# Point mutations in a nanobody designed against a glutaredoxin

The target was a glutaredoxin from Gammaproteobacteria.

Target sequence: MTDSDNNNAPAAGIVMYESNWCGFCRAARRLLQSKGWEYESRMVDGDAALRSEMQERSGRTSVPQIFFGDQHIGGFDDMAALESDGELDDAYASIK

Starting nanobody (VHH), numbered sequentially along the chain: QLQLVESGGGLVQAGGSLRLSCTASGSISFMGWFRQGPGKEREFVAYIILKRGRTYYADSVKGRFTISRDNAKNTLYLQMNSLKSEDTAVYYCAAYVRGRGGSIVWGKGTRVTVSS

Backbone model:
């Protein structure tokens, strides 16, 4: 077995697929900002390749879609539910 | 089954105040307010993460609006002070009901008109 991805797993950050015309995307951004967690924004507006990437990774067609590393968190409602249940910090810690 | 009953909208002069309320049934992970001004997309105003009590505000309303909740009544409030003409919009209550397929439910909206 070659060097495993586990040994080279980055301190992988947060990726959010979003659009400019998305009120829930702004709500999700505010939650992440409140945690002090940086994220990479991938704007899908007018970008068929990024939209396809989002759909392949998430199985979803709507924005936002949030990933903590390779873990699909879901949309804003999914992330807010995890925060409400006290589970979001643990999800973040899993990406180290 | 989730019902959102909004009230408190109306006509108010600039500098004035209004209090919106929204009553929801069921077990809810968050509730919030969004608004849609003339010719604009629906935008985030404020929301509260219910079990933790944390509140979040859009920059345009910070310091003027206060979101709060009465847990016993399952009622969400938005106190809007120092209203400006830019706050004219239809305000929508939104709620997420855990265990109902994860969908956000919207109220019908209540109109707030701020005149100068």
């Amino acid at each position: 077995m070659t060097d495993s991805d586990n040994n080279n797993a980055p301190a992988a950050g947060i990726v959010m697929y979003e659009s400019n015309w998305c009120g829930f995307c702004r709500a999700a951004r505010r939650l992440l900002q409140s945690k002090g967690w940086e994220y990479e924004s991938r704007m899908v507006d007018g970008d068929a390749a990024l939209r396809s990437e989002m759909q392949e990774r998430s199985g979803r067609t709507s924005v936002p879609q949030i990933f903590f590393g390779d873990q699909h968190i879901g949309g804003f409602d999914d992330m807010a539910a995890l925060e409400s249940d006290g589970e979001l910090d643990d999800a973040y810690a899993s990406i180290k | 089954q989730l019902q959102l009953v909004e009230s408190g909208g109306g006509l108010v002069q600039a500098g004035g105040s209004l209090r919106l309320s929204c009553t929801a049934s069921g077990s809810i992970s968050f509730m919030g307010w969004f608004r849609q001004g003339p010719g604009k997309e629906r935008e985030f105003v404020a929301y509260i993460i219910l079990k933790r009590g944390r509140t979040y505000y859009a920059d345009s309303v910070k310091g003027r609006f206060t979101i709060s909740r009465d847990n016993a009544k399952n009622t969400l409030y938005l106190q809007m002070n120092s209203l400006k003409s830019e706050d004219t919009a239809v305000y929508y209550c939104a709620a997420y009901v855990r265990g109902r397929g994860g969908s956000i439910v919207w109220g019908k909206g209540t109109r707030v008109t701020v005149s100068s």

However plausible they appear, all structures and binding effects described here were computed rather than measured.

## 1. F30L

The first variant replaced binder F30, which rested against target F76, D77 and A80, with leucine. Predicted affinity fell, and the starting design remained the parent. The variant could not be placed reliably on the target, so its contacts were unknown. Leucine may have been too small to cover the surface occupied by the aromatic ring.

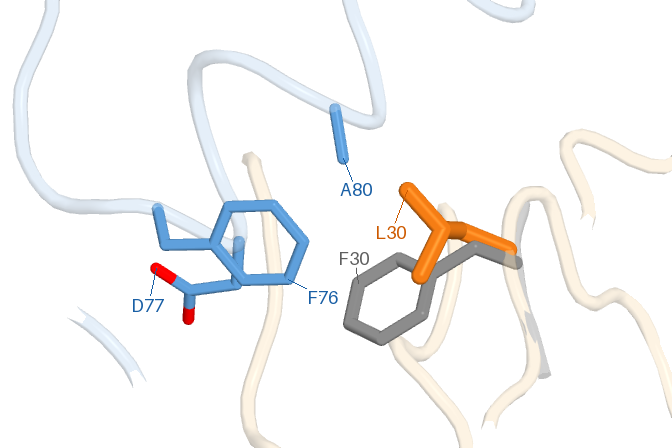
F30L laid onto the parent's pose near target F76, D77 and A80, with the old side chain in gray, the new one in orange and target residues in blue. Here and below, any dashes link polar atoms that lie close in one sampled model; a bond that most other predictions lack is treated as absent in the text.

## 2. S29I

Binder S29, which touched target A81 and formed a backbone hydrogen bond with target S84, was changed to isoleucine. Computed binding went up, and this variant became the parent.

I29 kept the A81 contact without the hydrogen bond. Elsewhere, binder F34 reached target G23 and binder I49 reached target L31. The binder lost the K51 salt bridge to target D85, the Y56 hydrogen bond to target S34 and the Y96 contact with target A81. Better nonpolar packing may have outweighed these losses.

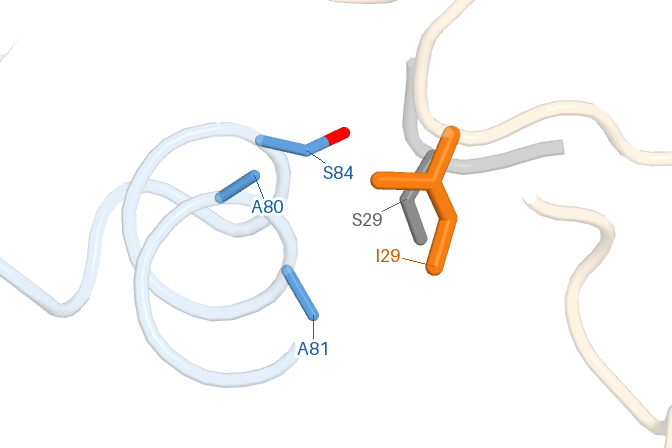
S29I with target A80, A81 and S84.

## 3. I104T

Threonine was substituted for binder I104, which lay against target F24. Predicted affinity was essentially unchanged, and the mutation was not retained. T104 still touched F24 and added a hydrogen bond to target D77. Because polar groups must shed water to pair, the new bond may have done no more than offset the smaller nonpolar surface.

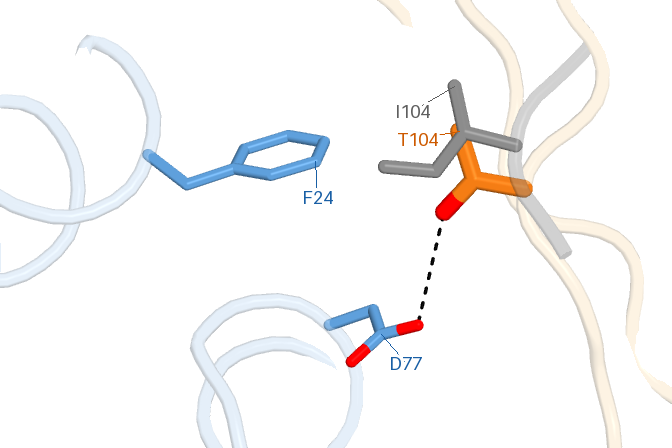
I104T with target F24 and D77.

## 4. R98K

Binder R98, the salt-bridge partner of target D85, was mutated to lysine. The variant scored level with the parent in silico, and R98 stayed. K98 preserved the bridge, suggesting that either positive side chain could serve. Binder F34 lost contact with target G23, while binder R54 lost both a salt bridge to target E83 and a potentially repulsive approach to target K35.

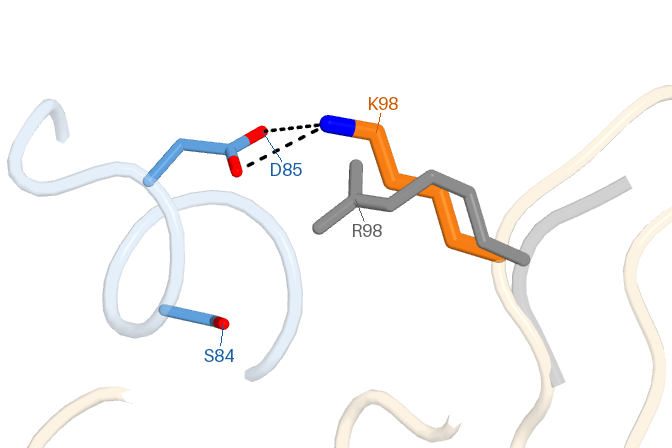
R98K with target S84 and D85.

## 5. V97I and G102P

This variant combined V97I and G102P. Binder V97 had no persistent target contact, and binder G102 only grazed target D77. The pair outperformed the parent in silico, and both mutations were carried forward.

I97 likewise made no stable contact, and P102 remained at the fringe of D77. Binder I29 gained target A80, while binder F30 lost target D77. These contacts did not explain the gain. Proline may have stiffened the loop, or isoleucine improved internal packing, but neither mutation was tested alone.

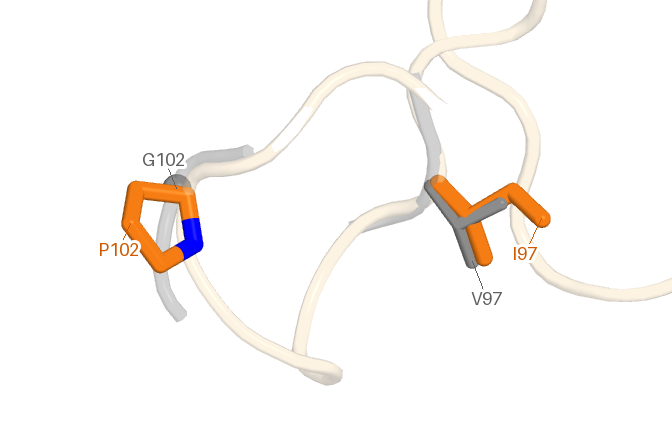
G102P and V97I, with no target residue close enough to be drawn.

## 6. I49T

Binder I49, which sat among target L31, A80, E83 and S84, was changed to threonine. Predicted affinity fell sharply, and the parent was kept. No dependable binding geometry emerged for the variant. Threonine retains the branching of isoleucine but is smaller and carries a hydroxyl, which probably suited the nonpolar surface of L31 and A80 poorly.

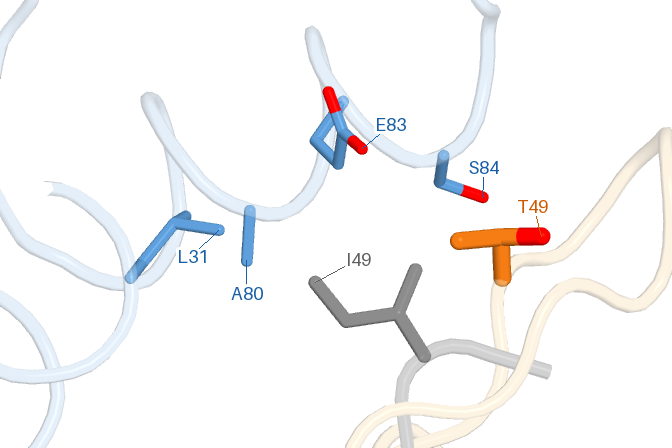
I49T with target L31, A80, E83 and S84.

## 7. Y96W

Tryptophan replaced binder Y96, whose ring leaned on target D77. The variant scored below the parent in silico and was set aside.

W96 hydrogen-bonded to D77 and touched both D77 and target A81. However, binder I29 lost target A80 and binder I49 lost target L31. The larger ring may have made its own contacts at the expense of nonpolar packing elsewhere.

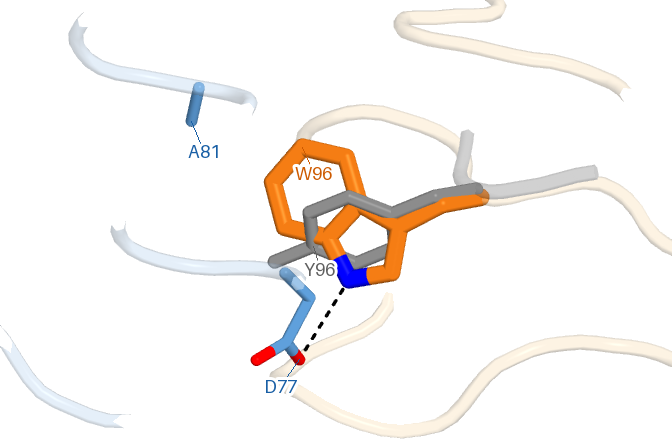
Y96W with target D77 and A81.

## 8. I49L

Binder I49, in contact with target L31, A80, E83 and S84, was exchanged for its isomer leucine. Computed binding went down, so isoleucine was retained.

Of those partners, L49 kept only E83. Binder F30 regained target D77, and binder I29 lost target A80. Since the two isomers have similar size and hydrophobicity, the result pointed to shape: branching next to the backbone probably helped isoleucine fill this site.

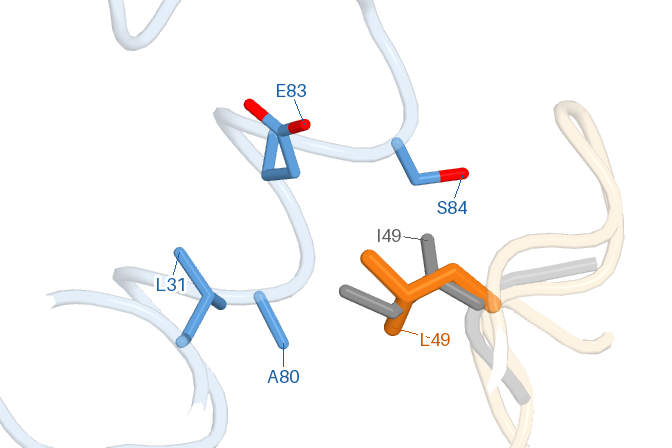
I49L with target L31, A80, E83 and S84.

## 9. Y56F

Y56F removed the hydroxyl from binder Y56, which lay across target R30, L31 and S34. Computed binding held steady, and the parent was unchanged. F56 covered the same residues, and binder R54 gained a hydrogen bond to S34. The ring therefore appeared to supply most of what this position contributed.

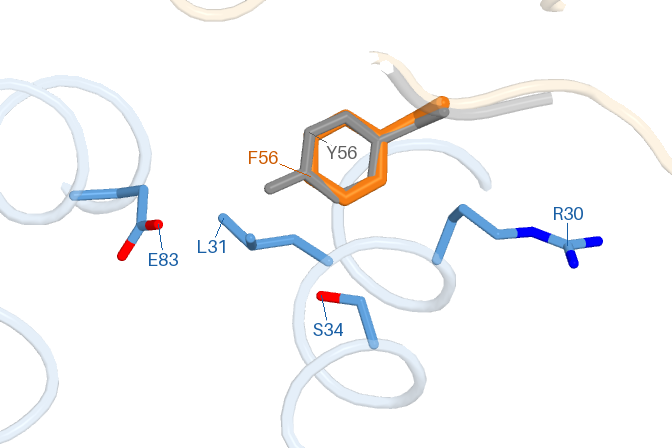
Y56F with target R30, L31, S34 and E83.

## 10. Y47T

Binder Y47 was mutated to threonine. The tyrosine had hydrogen-bonded to the backbone of target A27 and pressed against A27 and target F76. Predicted affinity was far lower, and the mutation was discarded. The modelled complex was too uncertain to assign new contacts. Although threonine also has a hydroxyl, it was probably too short to reach the target backbone or replace the ring.

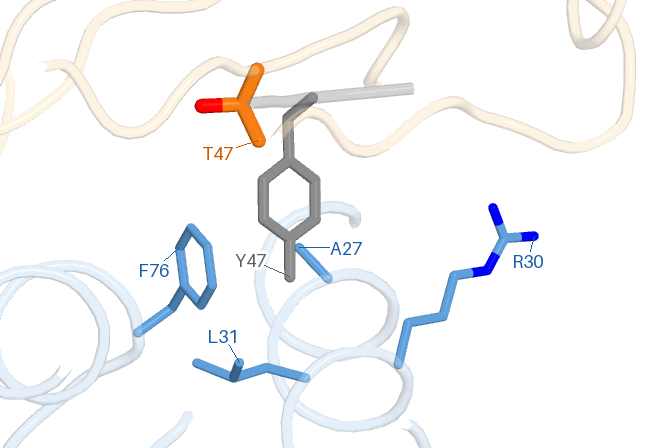
Y47T with target A27, R30, L31 and F76.

## 11. Y96I

Isoleucine was introduced in place of binder Y96, which contacted target D77. Predicted affinity rose, making this variant the new parent.

I96 touched target F76 as well as D77. Nearby, binder P102 settled against target D77 and A81, and binder I104 against D77, although binder I29 and F30 both lost target A80. The compact, branched side chain may have let the loop bearing P102 and I104 fit more closely against the target helix.

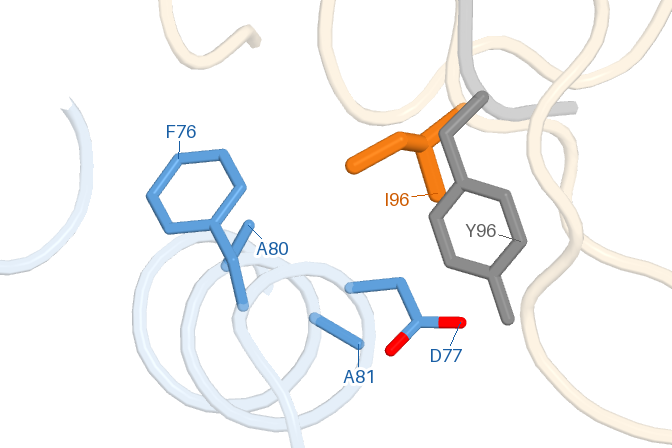
Y96I with target F76, D77, A80 and A81.

## 12. K51S

Binder K51, by then in only marginal contact with target S84 and D85, was shortened to serine. There was no appreciable change in predicted affinity, and K51 was kept. S51 formed hydrogen bonds to the backbone and side chain of S84. These probably replaced similar bonds to water, leaving little net benefit.

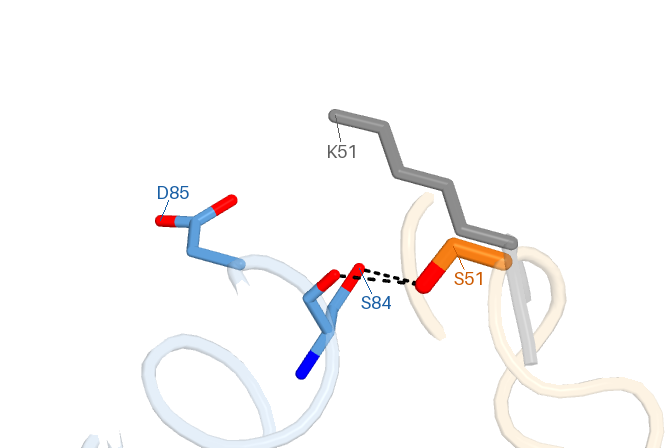
K51S with target S84 and D85.

## 13. I49V

Valine replaced binder I49, which still contacted target L31, A80, E83 and S84. The variant underperformed the parent in silico and was not pursued.

V49 retained E83 and S84 but no longer reached L31 or A80. Leucine had lost those same nonpolar partners, suggesting that the site favored both the length and the branching of isoleucine. The larger predicted loss with threonine, which resembles valine in shape, was consistent with an added penalty for polarity, although the parents differed.

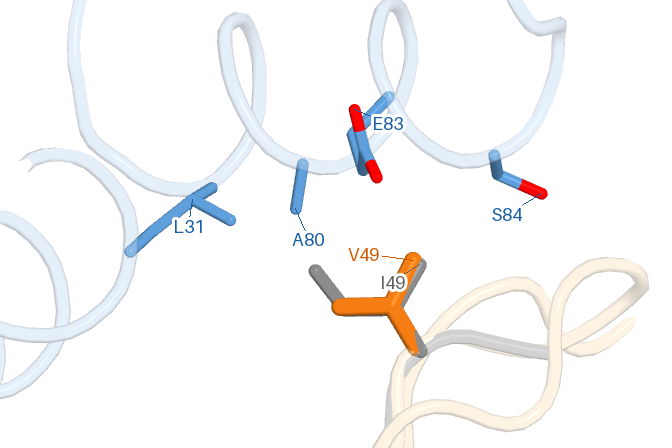
I49V with target L31, A80, E83 and S84.

## 14. R52T and Y56Q

R52T and Y56Q were introduced together. Binder R52 only brushed target E83, whereas binder Y56 rested on target R30, L31 and S34. Predicted affinity was lower than the parent's, and neither mutation was kept.

T52 made glancing contact with target E83 and S84, and binder R54 gained a salt bridge to E83. Q56 retained R30 and hydrogen-bonded to S34 but lost L31. Removal of the ring was a plausible cause, given that phenylalanine had been tolerated, but its effect could not be separated from that of R52T.

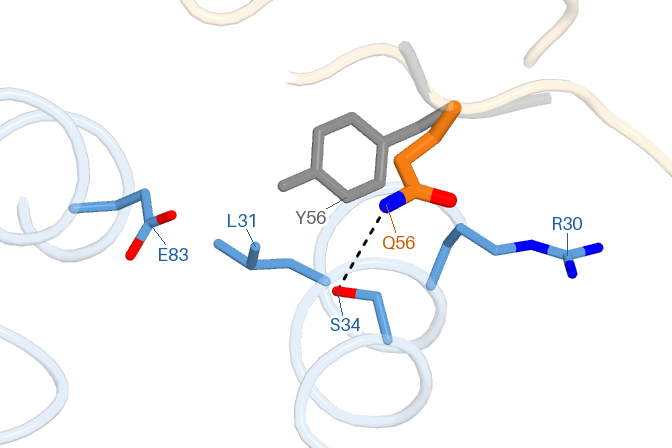
Y56Q with target R30, L31, S34 and E83.

## 15. I96L

Binder I96, seated against target F76 and D77, was changed to leucine. Computed binding went down, and I96 remained in place.

L96 kept D77 but lost F76. Binder P102 lost target A81 and binder I104 lost target D77, while binder R52 gained target S84. Much of the packing acquired with Y96I was thus undone. Among the residues tried here, only isoleucine reached F76, which may explain its advantage.

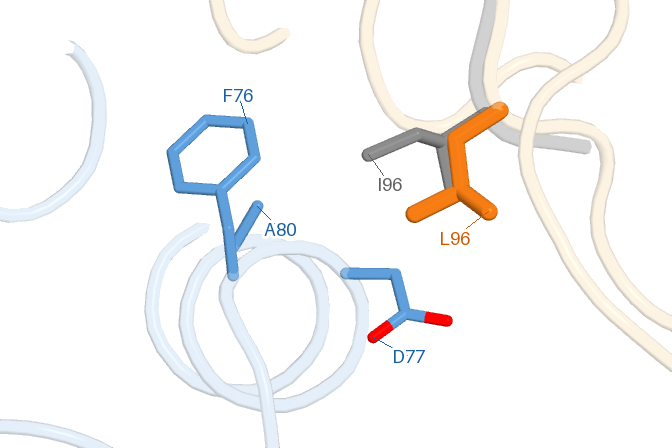
I96L with target F76, D77 and A80.

## 16. Y47M

Methionine was substituted for binder Y47, which in this parent touched target A27 and F76 and hydrogen-bonded to the backbone of target A27 and L31. Predicted affinity fell steeply, and tyrosine was retained.

M47 still contacted A27 and F76, but the hydrogen bonds were gone, and binder P102 lost target A81. Nonpolar contact alone appeared insufficient. Together with Y47T, this suggested a need for a rigid ring holding a hydroxyl within reach of the target backbone.

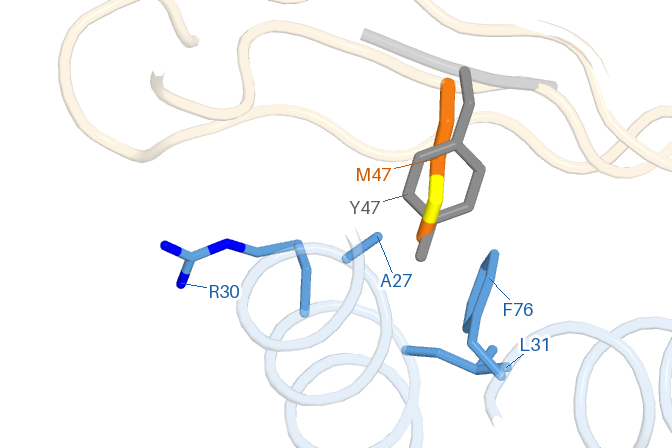
Y47M with target A27, R30, L31 and F76.

## 17. I29F and Y47M

This variant paired I29F with Y47M. Binder I29 lay against target A81 and S84, while binder Y47 contacted target A27 and F76 and hydrogen-bonded to the target backbone at A27 and L31. The combination scored below the parent in silico and was not adopted.

F29 kept its partners and added target A80. M47 again preserved the packing without the hydrogen bonds, and binder P102 again lost target A81. The predicted loss was smaller than with Y47M alone, so the broader contact of F29 may have partly compensated. I29F was not tested with Y47 intact.

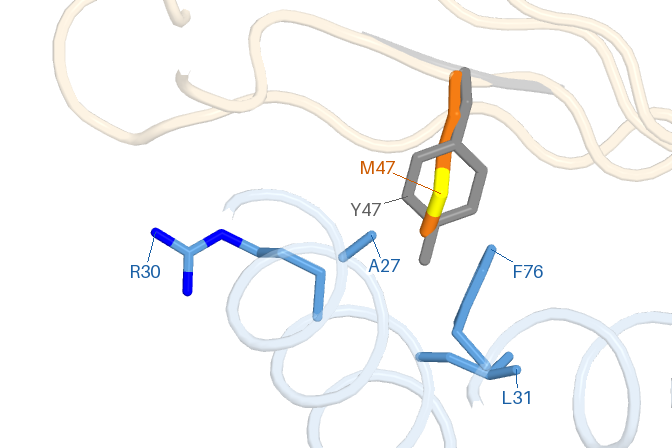
Y47M with target A27, R30, L31 and F76.

## Final design

The best design overall was variant 11, which carried S29I, Y96I, V97I and G102P. Its predicted affinity was far higher than that of the starting nanobody, and its interface was modelled with moderate confidence.

Final sequence: QLQLVESGGGLVQAGGSLRLSCTASGSIIFMGWFRQGPGKEREFVAYIILKRGRTYYADSVKGRFTISRDNAKNTLYLQMNSLKSEDTAVYYCAAIIRGRGPSIVWGKGTRVTVSS

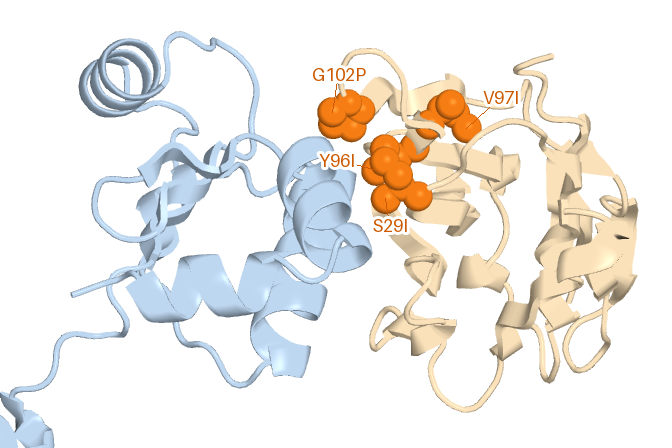
The whole final complex, with the target in pale blue, the binder in pale orange and side chains that differ from the start as orange spheres.

## What the predictions favored

The modelled site was mostly helical, spanning target G23 to S34 and F76 to D85, with a neighboring loop at W21 and C22. The clearest preferences were at binder positions 47, 49 and 96. The predictions favored tyrosine at 47, whose ring met target A27 and F76 while its hydroxyl could reach the target backbone. They favored isoleucine at 49, bridging target L31 and A80, and isoleucine at 96, against target F76 and D77.

Elsewhere on the binder, phenylalanine was preferred to leucine at 30 and isoleucine to serine at 29, while I97 and P102 were supported only as a pair. Tyrosine or phenylalanine served at 56, and arginine or lysine at 98, opposite target D85. In the final model, binder F34, I104 and W106 gathered around target F24, and binder E43 and D59 formed salt bridges with target R26 and R30, respectively. Of this last group, only position 104 was varied, and it tolerated threonine.

The predictions argued against replacing binder Y47 with a short or purely nonpolar side chain, making position 49 smaller or polar, placing tryptophan at 96, or treating leucine as interchangeable with isoleucine at 49 or 96. Extra hydrogen bonds from binder positions 51 and 104 brought no computed gain. Overall, the predictions favored closely fitted nonpolar side chains against the target helices, with the hydrogen bonds from binder Y47 to the target backbone preserved.